User: Which surface of the bacterial TrkA C-terminal domain-containing protein does this 88-residue minibinder cover?

The target: ERVAADQLQVTISPRSQMHGVEVGELRLPRGASVSLVIRDGHTLVPEARTALRHGDDLVVVTPRKQREATERRLRQVSEVGRLAGWLDD

The starting binder: MSNLVLLLFKLKINGKEYYVLQVYNLDTGKVLDVSDLIKISESKEKYKKLLEKYKKKYKGIKAVTPENKKEKKKIKEIITIIVKISKQ

In silico complex, binder last:
Amino acid sequence: ERVAADQLQVTISPRSQMHGVEVGELRLPRGASVSLVIRDGHTLVPEARTALRHGDDLVVVTPRKQREATERRLRQVSEVGRLAGWLDD
Amino acid sequence: MSNLVLLLFKLKINGKEYYVLQVYNLDTGKVLDVSDLIKISESKEKYKKLLEKYKKKYKGIKAVTPENKKEKKKIKEIITIIVKISKQ
Repeated sequence: ERVAADQLQVTISPRSQMHGVEVGELRLPRGASVSLVIRDGHTLVPEARTALRHGDDLVVVTPRKQREATERRLRQVSEVGRLAGWLDD
Repeated sequence: MSNLVLLLFKLKINGKEYYVLQVYNLDTGKVLDVSDLIKISESKEKYKKLLEKYKKKYKGIKAVTPENKKEKKKIKEIITIIVKISKQ
């Protein structure tokens, strides 16, 4: 069990501040990315400028070692939006 | 020389389970194509038709499905490759 990757699924709830955030603005840890967005029962291939919306389901792939950091980043953006992390420093 | 893989993913959305097929380019780590959601309660025939569709559309594509332990391990290996490419 050397190098491993995990796949996460995240639902963007109505309370999430991710609404309107672009995929590239998530600034996930190195190696992590959004591989799929499911919207209104349809699938789409996300691009950096794809804006997220309430109700979307995201499939995120991440290095196992970065899984906790990836989950933390997604939670931060959900709580404070695209500026998560900028104001904390 | 195309290094493409067709992966079958299982997702759970609002308590319902679905399959989805994705085409990955293992040289870039990017998704090139994706199928509609396939309800698991539907016929296996529907996803078999999609497999054949992608095999015709992407010549030389290698299909990997979570049918047995060997294929499940291969899916994990492919996802790991995609993640490593994304780190670069």

Expert: It covers a largely nonpolar stretch of strands and neighbouring loops. The binder's strands and adjoining loops lie over target L36, I38, T43, V45 and V59, while its second helix meets target V3, A5, R30, G31, V61 and P63. Nothing here has been assayed, so all structures and effects on binding are model predictions. Each variant is compared with the baseline, the best design so far, which begins as your starting binder.

User: If V20I and L37M were adopted in the binder, would they be worth keeping?

Expert: No, predicted binding declines. In the baseline, binder V20 rests against target L36, and binder L37 against target I38, G41 and T43. Both mutations stay hydrophobic, so shape may matter, but the variant cannot be placed reliably enough to tell.

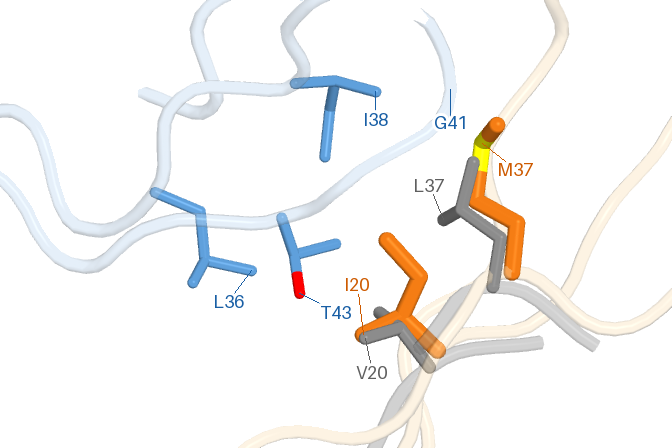
Binder L37M and V20I near target L36, I38, G41 and T43, with old side chains gray, new ones orange and target residues blue. Each close-up shows one of several predicted models, with close polar atoms joined by dashes; the text goes by what most predictions agree on, which may be fewer bonds.

User: Does the variant with L37W, S86L and Q88F weaken or strengthen the association?

Expert: It is predicted to weaken it greatly. Binder S86 lies against target G31, and binder Q88 grazes target R30. Tryptophan may be too bulky for the site L37 occupies, though all three side chains grow and no dependable structure emerges to separate them.

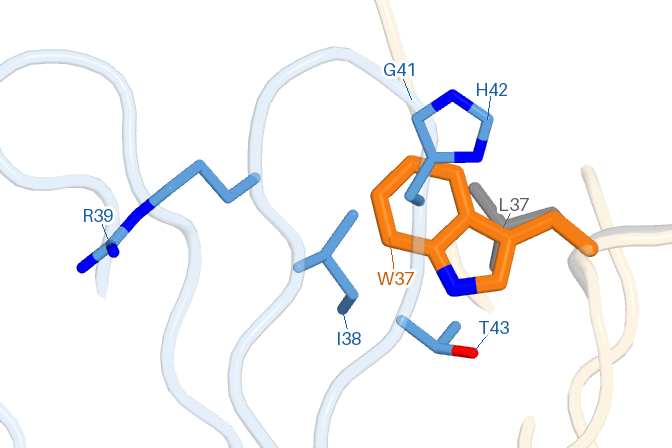
Binder L37W, laid onto the baseline pose, near target I38, G41 and T43.

User: Any binding benefit from V34A, T80V and K87N?

Expert: No predicted benefit, and no harm. Binder V34 nestles against target L36, T43 and V45, which alanine only skims, and binder V83 loses target G31. Meanwhile V80 adds target A4 to the existing V3 contact. N87 keeps lysine's contacts, including a backbone hydrogen bond to target R30. Gains and losses may cancel.

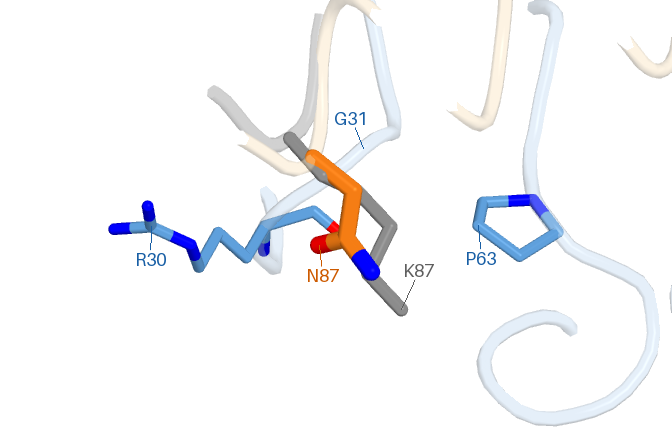
Binder K87N beside target R30, G31 and P63.

User: Is the combination of L11Q, Q22H and K87P a gain or a loss for binding?

Expert: Seemingly a large loss, as modelled. Binder L11 covers target I38 and V59, and binder Q22 hydrogen-bonds to the backbone of target S35. Glutamine brings polarity to a greasy spot, histidine has a different reach, and proline could distort the helix end. With the variant's placement uncertain, any could be responsible.

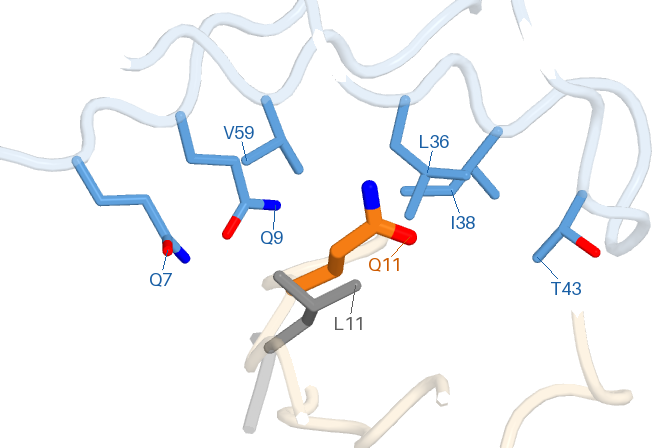
Binder L11Q, laid onto the baseline pose, near target L36, I38 and V59.

User: Would K12D, D36T and K87E be worth adopting?

Expert: No, binding is expected to decline, and the complex is poorly defined. Binder K12 and K87 hydrogen-bond through the backbone to target Q9 and R30 respectively, while binder D36 only brushes target T43. Backbone bonds could in principle survive these charge reversals, so the contacts leave the loss unexplained.

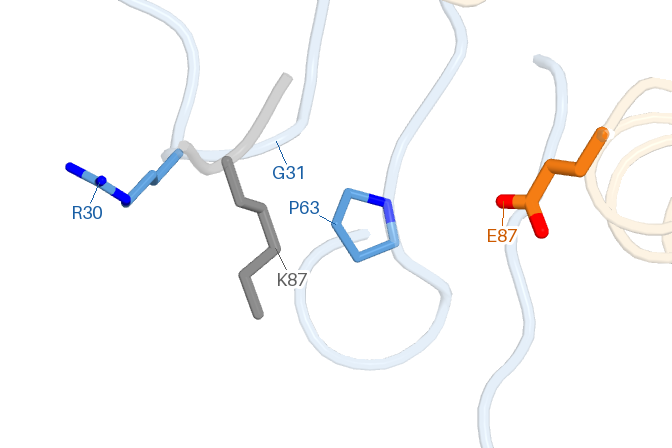
Binder K87E, laid onto the baseline pose, beside target R30, G31 and P63.

User: Does pairing D36K with L37W strengthen or weaken the association?

Expert: It weakens it sharply in the prediction, with no trustworthy binding mode. Both mutations lie in the binder loop over target T43. Both variants containing L37W fare very badly, which suggests crowding near target I38 and G41, although tryptophan never appears alone.

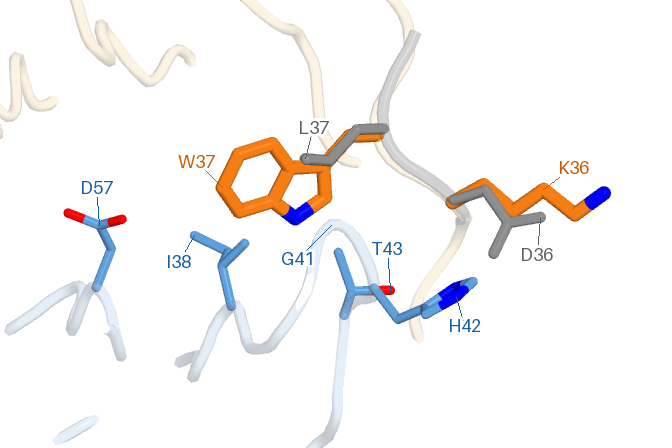
Binder L37W and D36K, laid onto the baseline pose, near target I38, G41 and T43.

User: Is there any benefit from Q22A and V31L?

Expert: None; they are a predicted liability. Alanine cannot make binder Q22's side-chain hydrogen bond to the backbone of target S35. Leucine also needs more room than binder V31, which sits against target S35 and V45. Either could matter, and the new arrangement is too uncertain to judge.

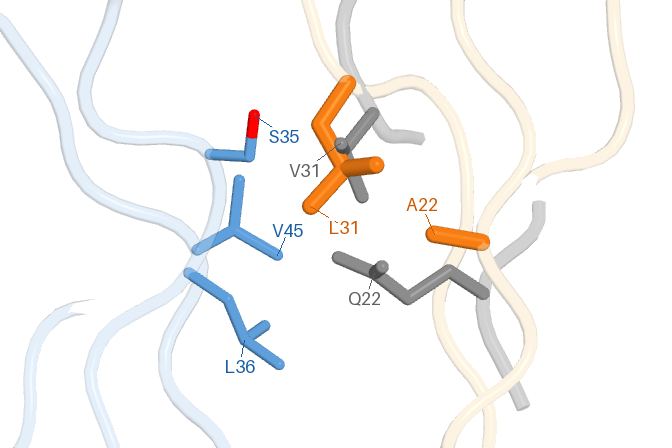
Binder V31L and Q22A near target S35, L36 and V45.

User: Would you call I13K with S35N a gain or a loss?

Expert: A heavy predicted loss, without a reliable structure. Binder I13 leans on target I38 and D57, and binder S35 forms a backbone hydrogen bond with target T43. Lysine might seem suited to D57, but it probably covers the nonpolar I38 less well. The asparagine may contribute too.

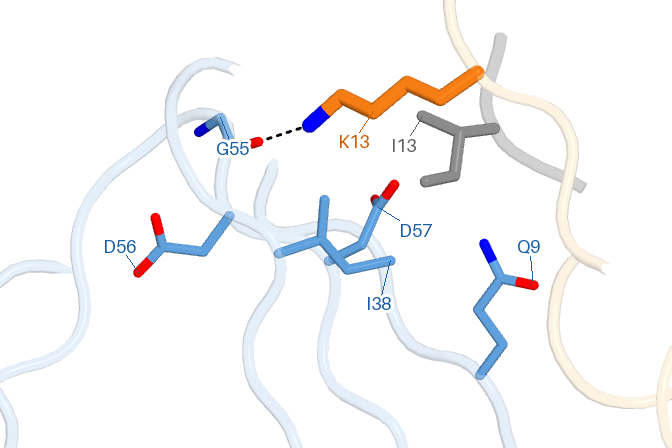
Binder I13K near target Q9, I38 and D57.

User: Are K12E and S86P worth keeping?

Expert: No, modelled binding declines and the binder's position becomes unclear. Glutamate could retain binder K12's backbone bond to target Q9. Proline, lacking a backbone NH, may disrupt the binder helix where it meets target G31, but that is only an inference.

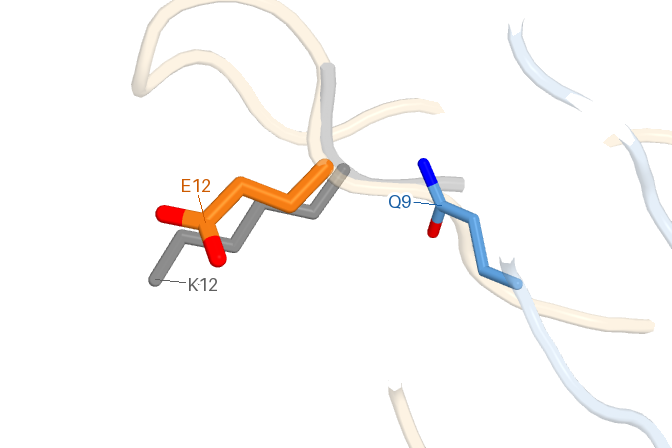
Binder K12E beside target Q9.

User: What do L11Q and S35A do to the association?

Expert: They are predicted to weaken it severely, leaving no credible pose. Binder S35 bonds to target T43 through the backbone, which alanine retains. L11Q now features in two large losses, so a polar group over target I38 and V59 is the likelier cause, though not an isolated one.

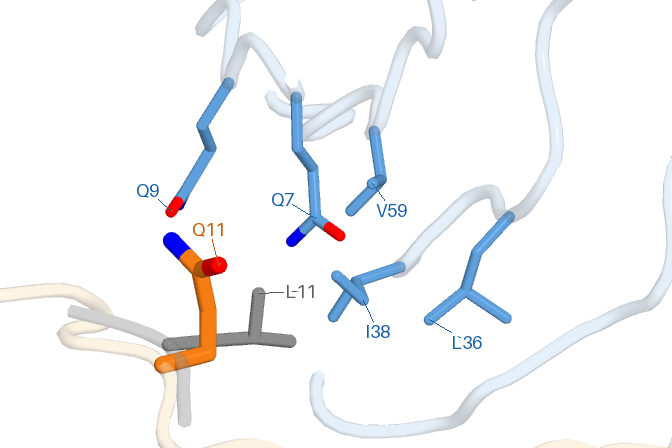
Binder L11Q, laid onto the baseline pose, near target Q9, I38 and V59.

User: Does binding benefit from L37V, V83L and K87D?

Expert: No, the set is a computed liability. Binder V83 fits among target A5, G31, V61 and P63, where leucine might crowd. Valine shortens binder L37's reach toward target I38, and aspartate reverses the charge at the helix end. No firm placement is found, so the cause stays open.

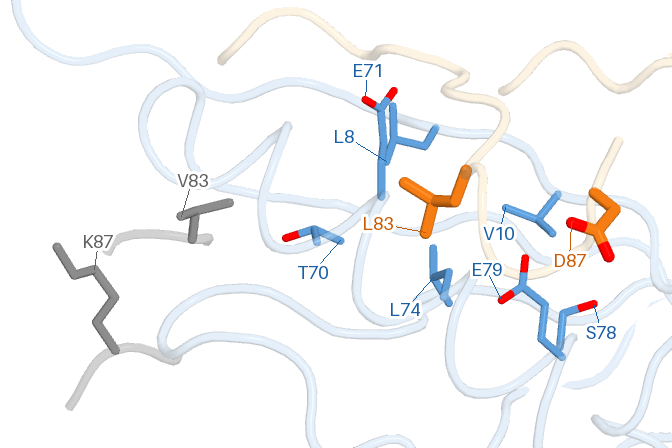
Binder V83L and K87D, laid onto the baseline pose, with target residues including L8, V10 and L74.

User: Is I13L with S86L a gain or a loss?

Expert: Seemingly a gain in predicted binding, and it becomes the baseline. Binder L13 still meets target I38 and D57, and L86 still meets target G31. Binder Q88 gains a backbone hydrogen bond to target R30, while binder V31 loses target V45 and binder V83 loses target G31.

Leucine favors helices and offers more nonpolar surface than serine, which may help, but the credit belongs to the pair. The result also suggests that S86L was not the main problem alongside L37W and Q88F.

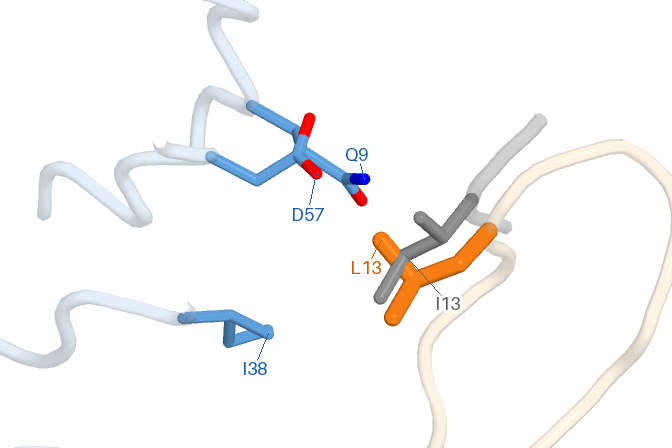
Binder I13L near target Q9, I38 and D57.

User: On that baseline, would I79M and T80D be worth keeping?

Expert: Yes, predicted binding improves, and both are carried forward. In this baseline, binder I79 only skims target A5, Q7 and V61, whereas the longer, flexible methionine settles against V61. Binder D80 keeps threonine's contact with target V3, adds A4 and hydrogen-bonds to the backbone of target A5. A carboxylate is a good partner for an exposed backbone NH, so both mutations plausibly help anchor the helix.

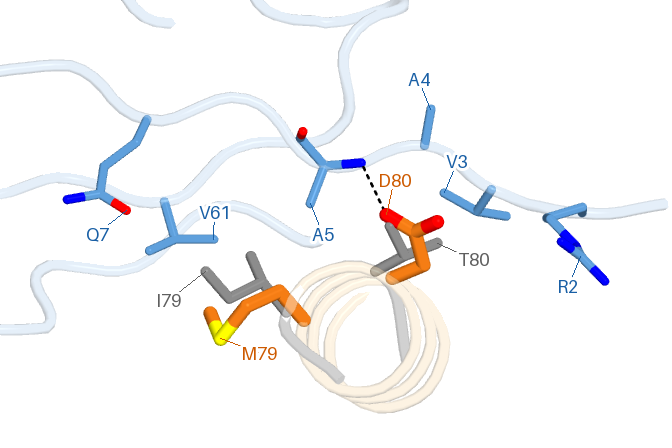
Binder T80D and I79M near target V3, A4, A5 and V61.

User: Do L8T, D36E and K87M weaken or strengthen the association?

Expert: They strengthen it in the model, and all three join the baseline. Binder K87 by now touches target G31 and P63; methionine keeps these, reaches target V3 and restores the backbone bond to target R30. An uncharged, flexible chain seems suited to that nonpolar patch. Binder position 8 has no steady target contact either way, and position 36 still just grazes target T43, so the contacts point to K87M without isolating it.

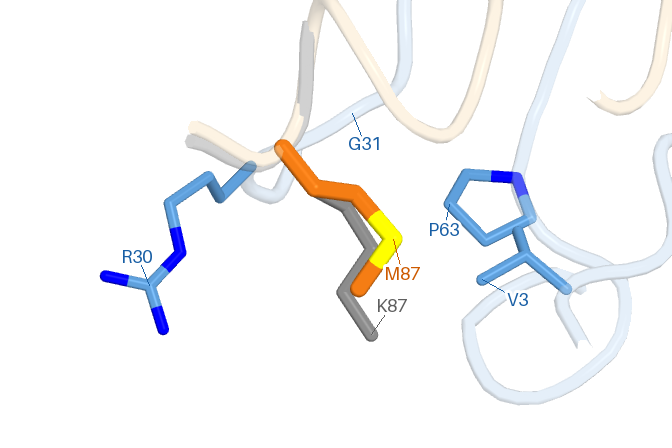
Binder K87M among target V3, R30, G31 and P63.

User: Any benefit from D80Y and M87Y?

Expert: None; predicted binding falls. Binder Y80 keeps target V3 but gives up A4 and the hydrogen bond to A5. Binder Y87 lies against target R30 and G31 and keeps its backbone bond, but leaves V3 and P63. Binder V83 and K84 also lose target V3, suggesting that the two rings loosen the helix's fit.

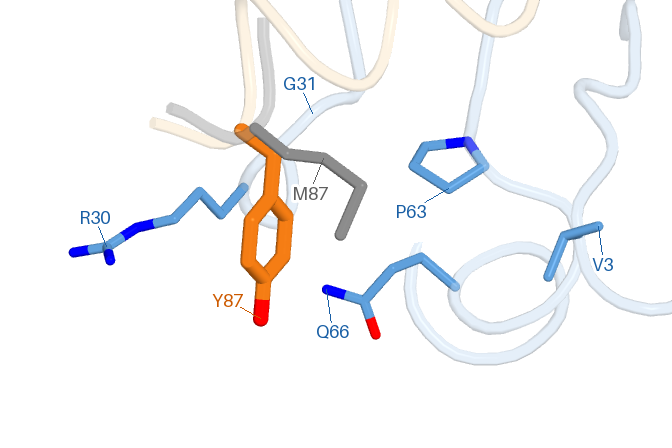
Binder M87Y near target V3, R30, G31 and P63.

User: Do Y24N, L32M and V34A amount to a gain or a loss?

Expert: A large predicted loss, with no convincing complex. Binder V34 sits against target L36, T43, L44 and V45, while binder Y24 lightly touches target S35 and V61, and binder L32 target V45. V34A appeared earlier in a neutral variant, so it may not explain this alone. Replacing Y24 or L32 could disturb the binder's own fold, but the contacts do not settle it.

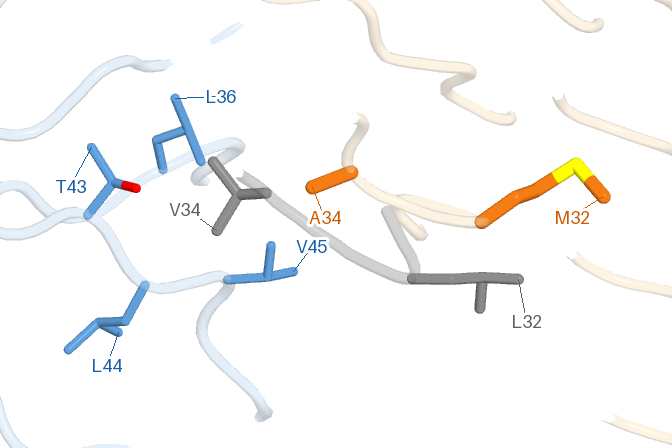
Binder V34A and L32M near target L36, T43, L44 and V45.

User: If K12E, L37E and L86A were adopted, would they be worth keeping?

Expert: No, computed binding drops steeply. Binder E12 retains the backbone bond to target Q9, and A86 still meets target G31. The clearest change is at binder position 37, where leucine covers target I38 and T43 but glutamate loses I38 and merely brushes G41 and T43. Trading that hydrophobic contact for a charge is the likeliest cause.

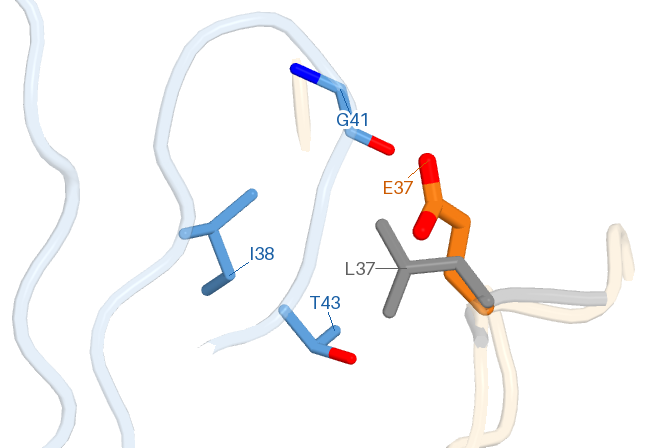
Binder L37E near target I38, G41 and T43.

User: Does V34T with S41G strengthen or weaken the association?

Expert: Neither, by prediction, so the baseline stands. Threonine is branched like valine, and binder T34 keeps target L36, T43 and V45, losing only L44. Binder position 41 makes no lasting target contact with either residue.

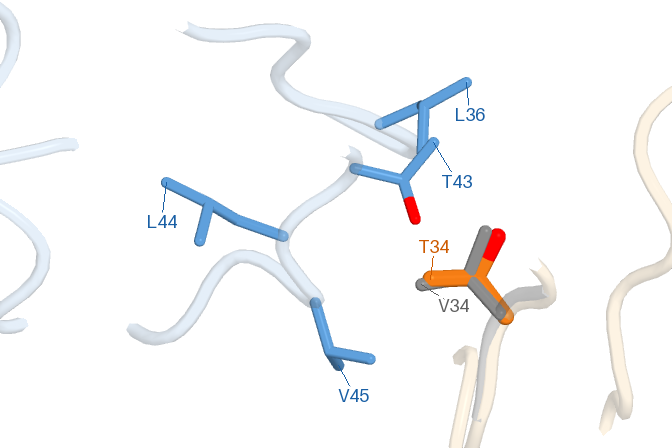
Binder V34T near target L36, T43, L44 and V45.

User: Which design is best overall?

Expert: The one carrying L8T, I13L, D36E, I79M, T80D, S86L and K87M. Its predicted binding is far better than the starting binder's, and its interface is modelled with confidence.

Its sequence: MSNLVLLTFKLKLNGKEYYVLQVYNLDTGKVLDVSELIKISESKEKYKKLLEKYKKKYKGIKAVTPENKKEKKKIKEIMDIIVKILMQ

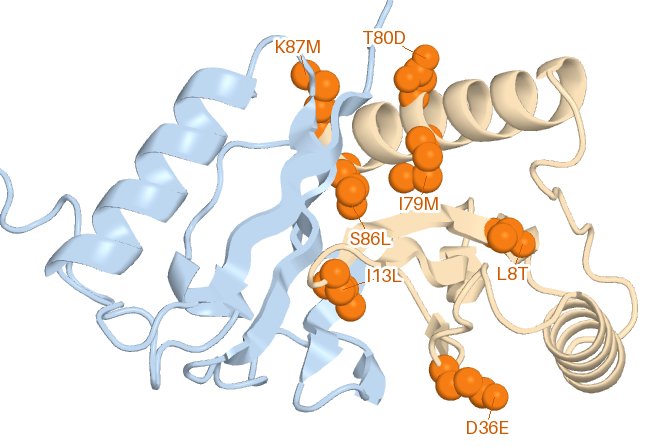
The final complex, with the target pale blue, the binder pale orange and side chains that differ from the start as orange spheres.

User: What does this target want from a binder?

Expert: The predictions favor hydrophobic cover on the target's strands, with leucines at binder positions 13 and 37 over target I38. Binder position 34 takes valine, or the similarly shaped threonine, against target L36, T43 and V45. Binder Q22 hydrogen-bonds to the backbone of target S35, and binder positions 12 and 35 make backbone bonds to target Q9 and T43.

Along the binder's helix, they favor nonpolar, nonaromatic side chains: M79 against target V61, V83 and M87 against target V3 and P63, and L86 against target G31. Binder D80 adds a polar anchor to the backbone of target A5.

They disfavor glutamine at binder position 11, lysine at 13, every replacement tried for L37, prolines at the helix end and paired tyrosines at 80 and 87. Because the mutations all come in groups, each single-position preference remains an inference.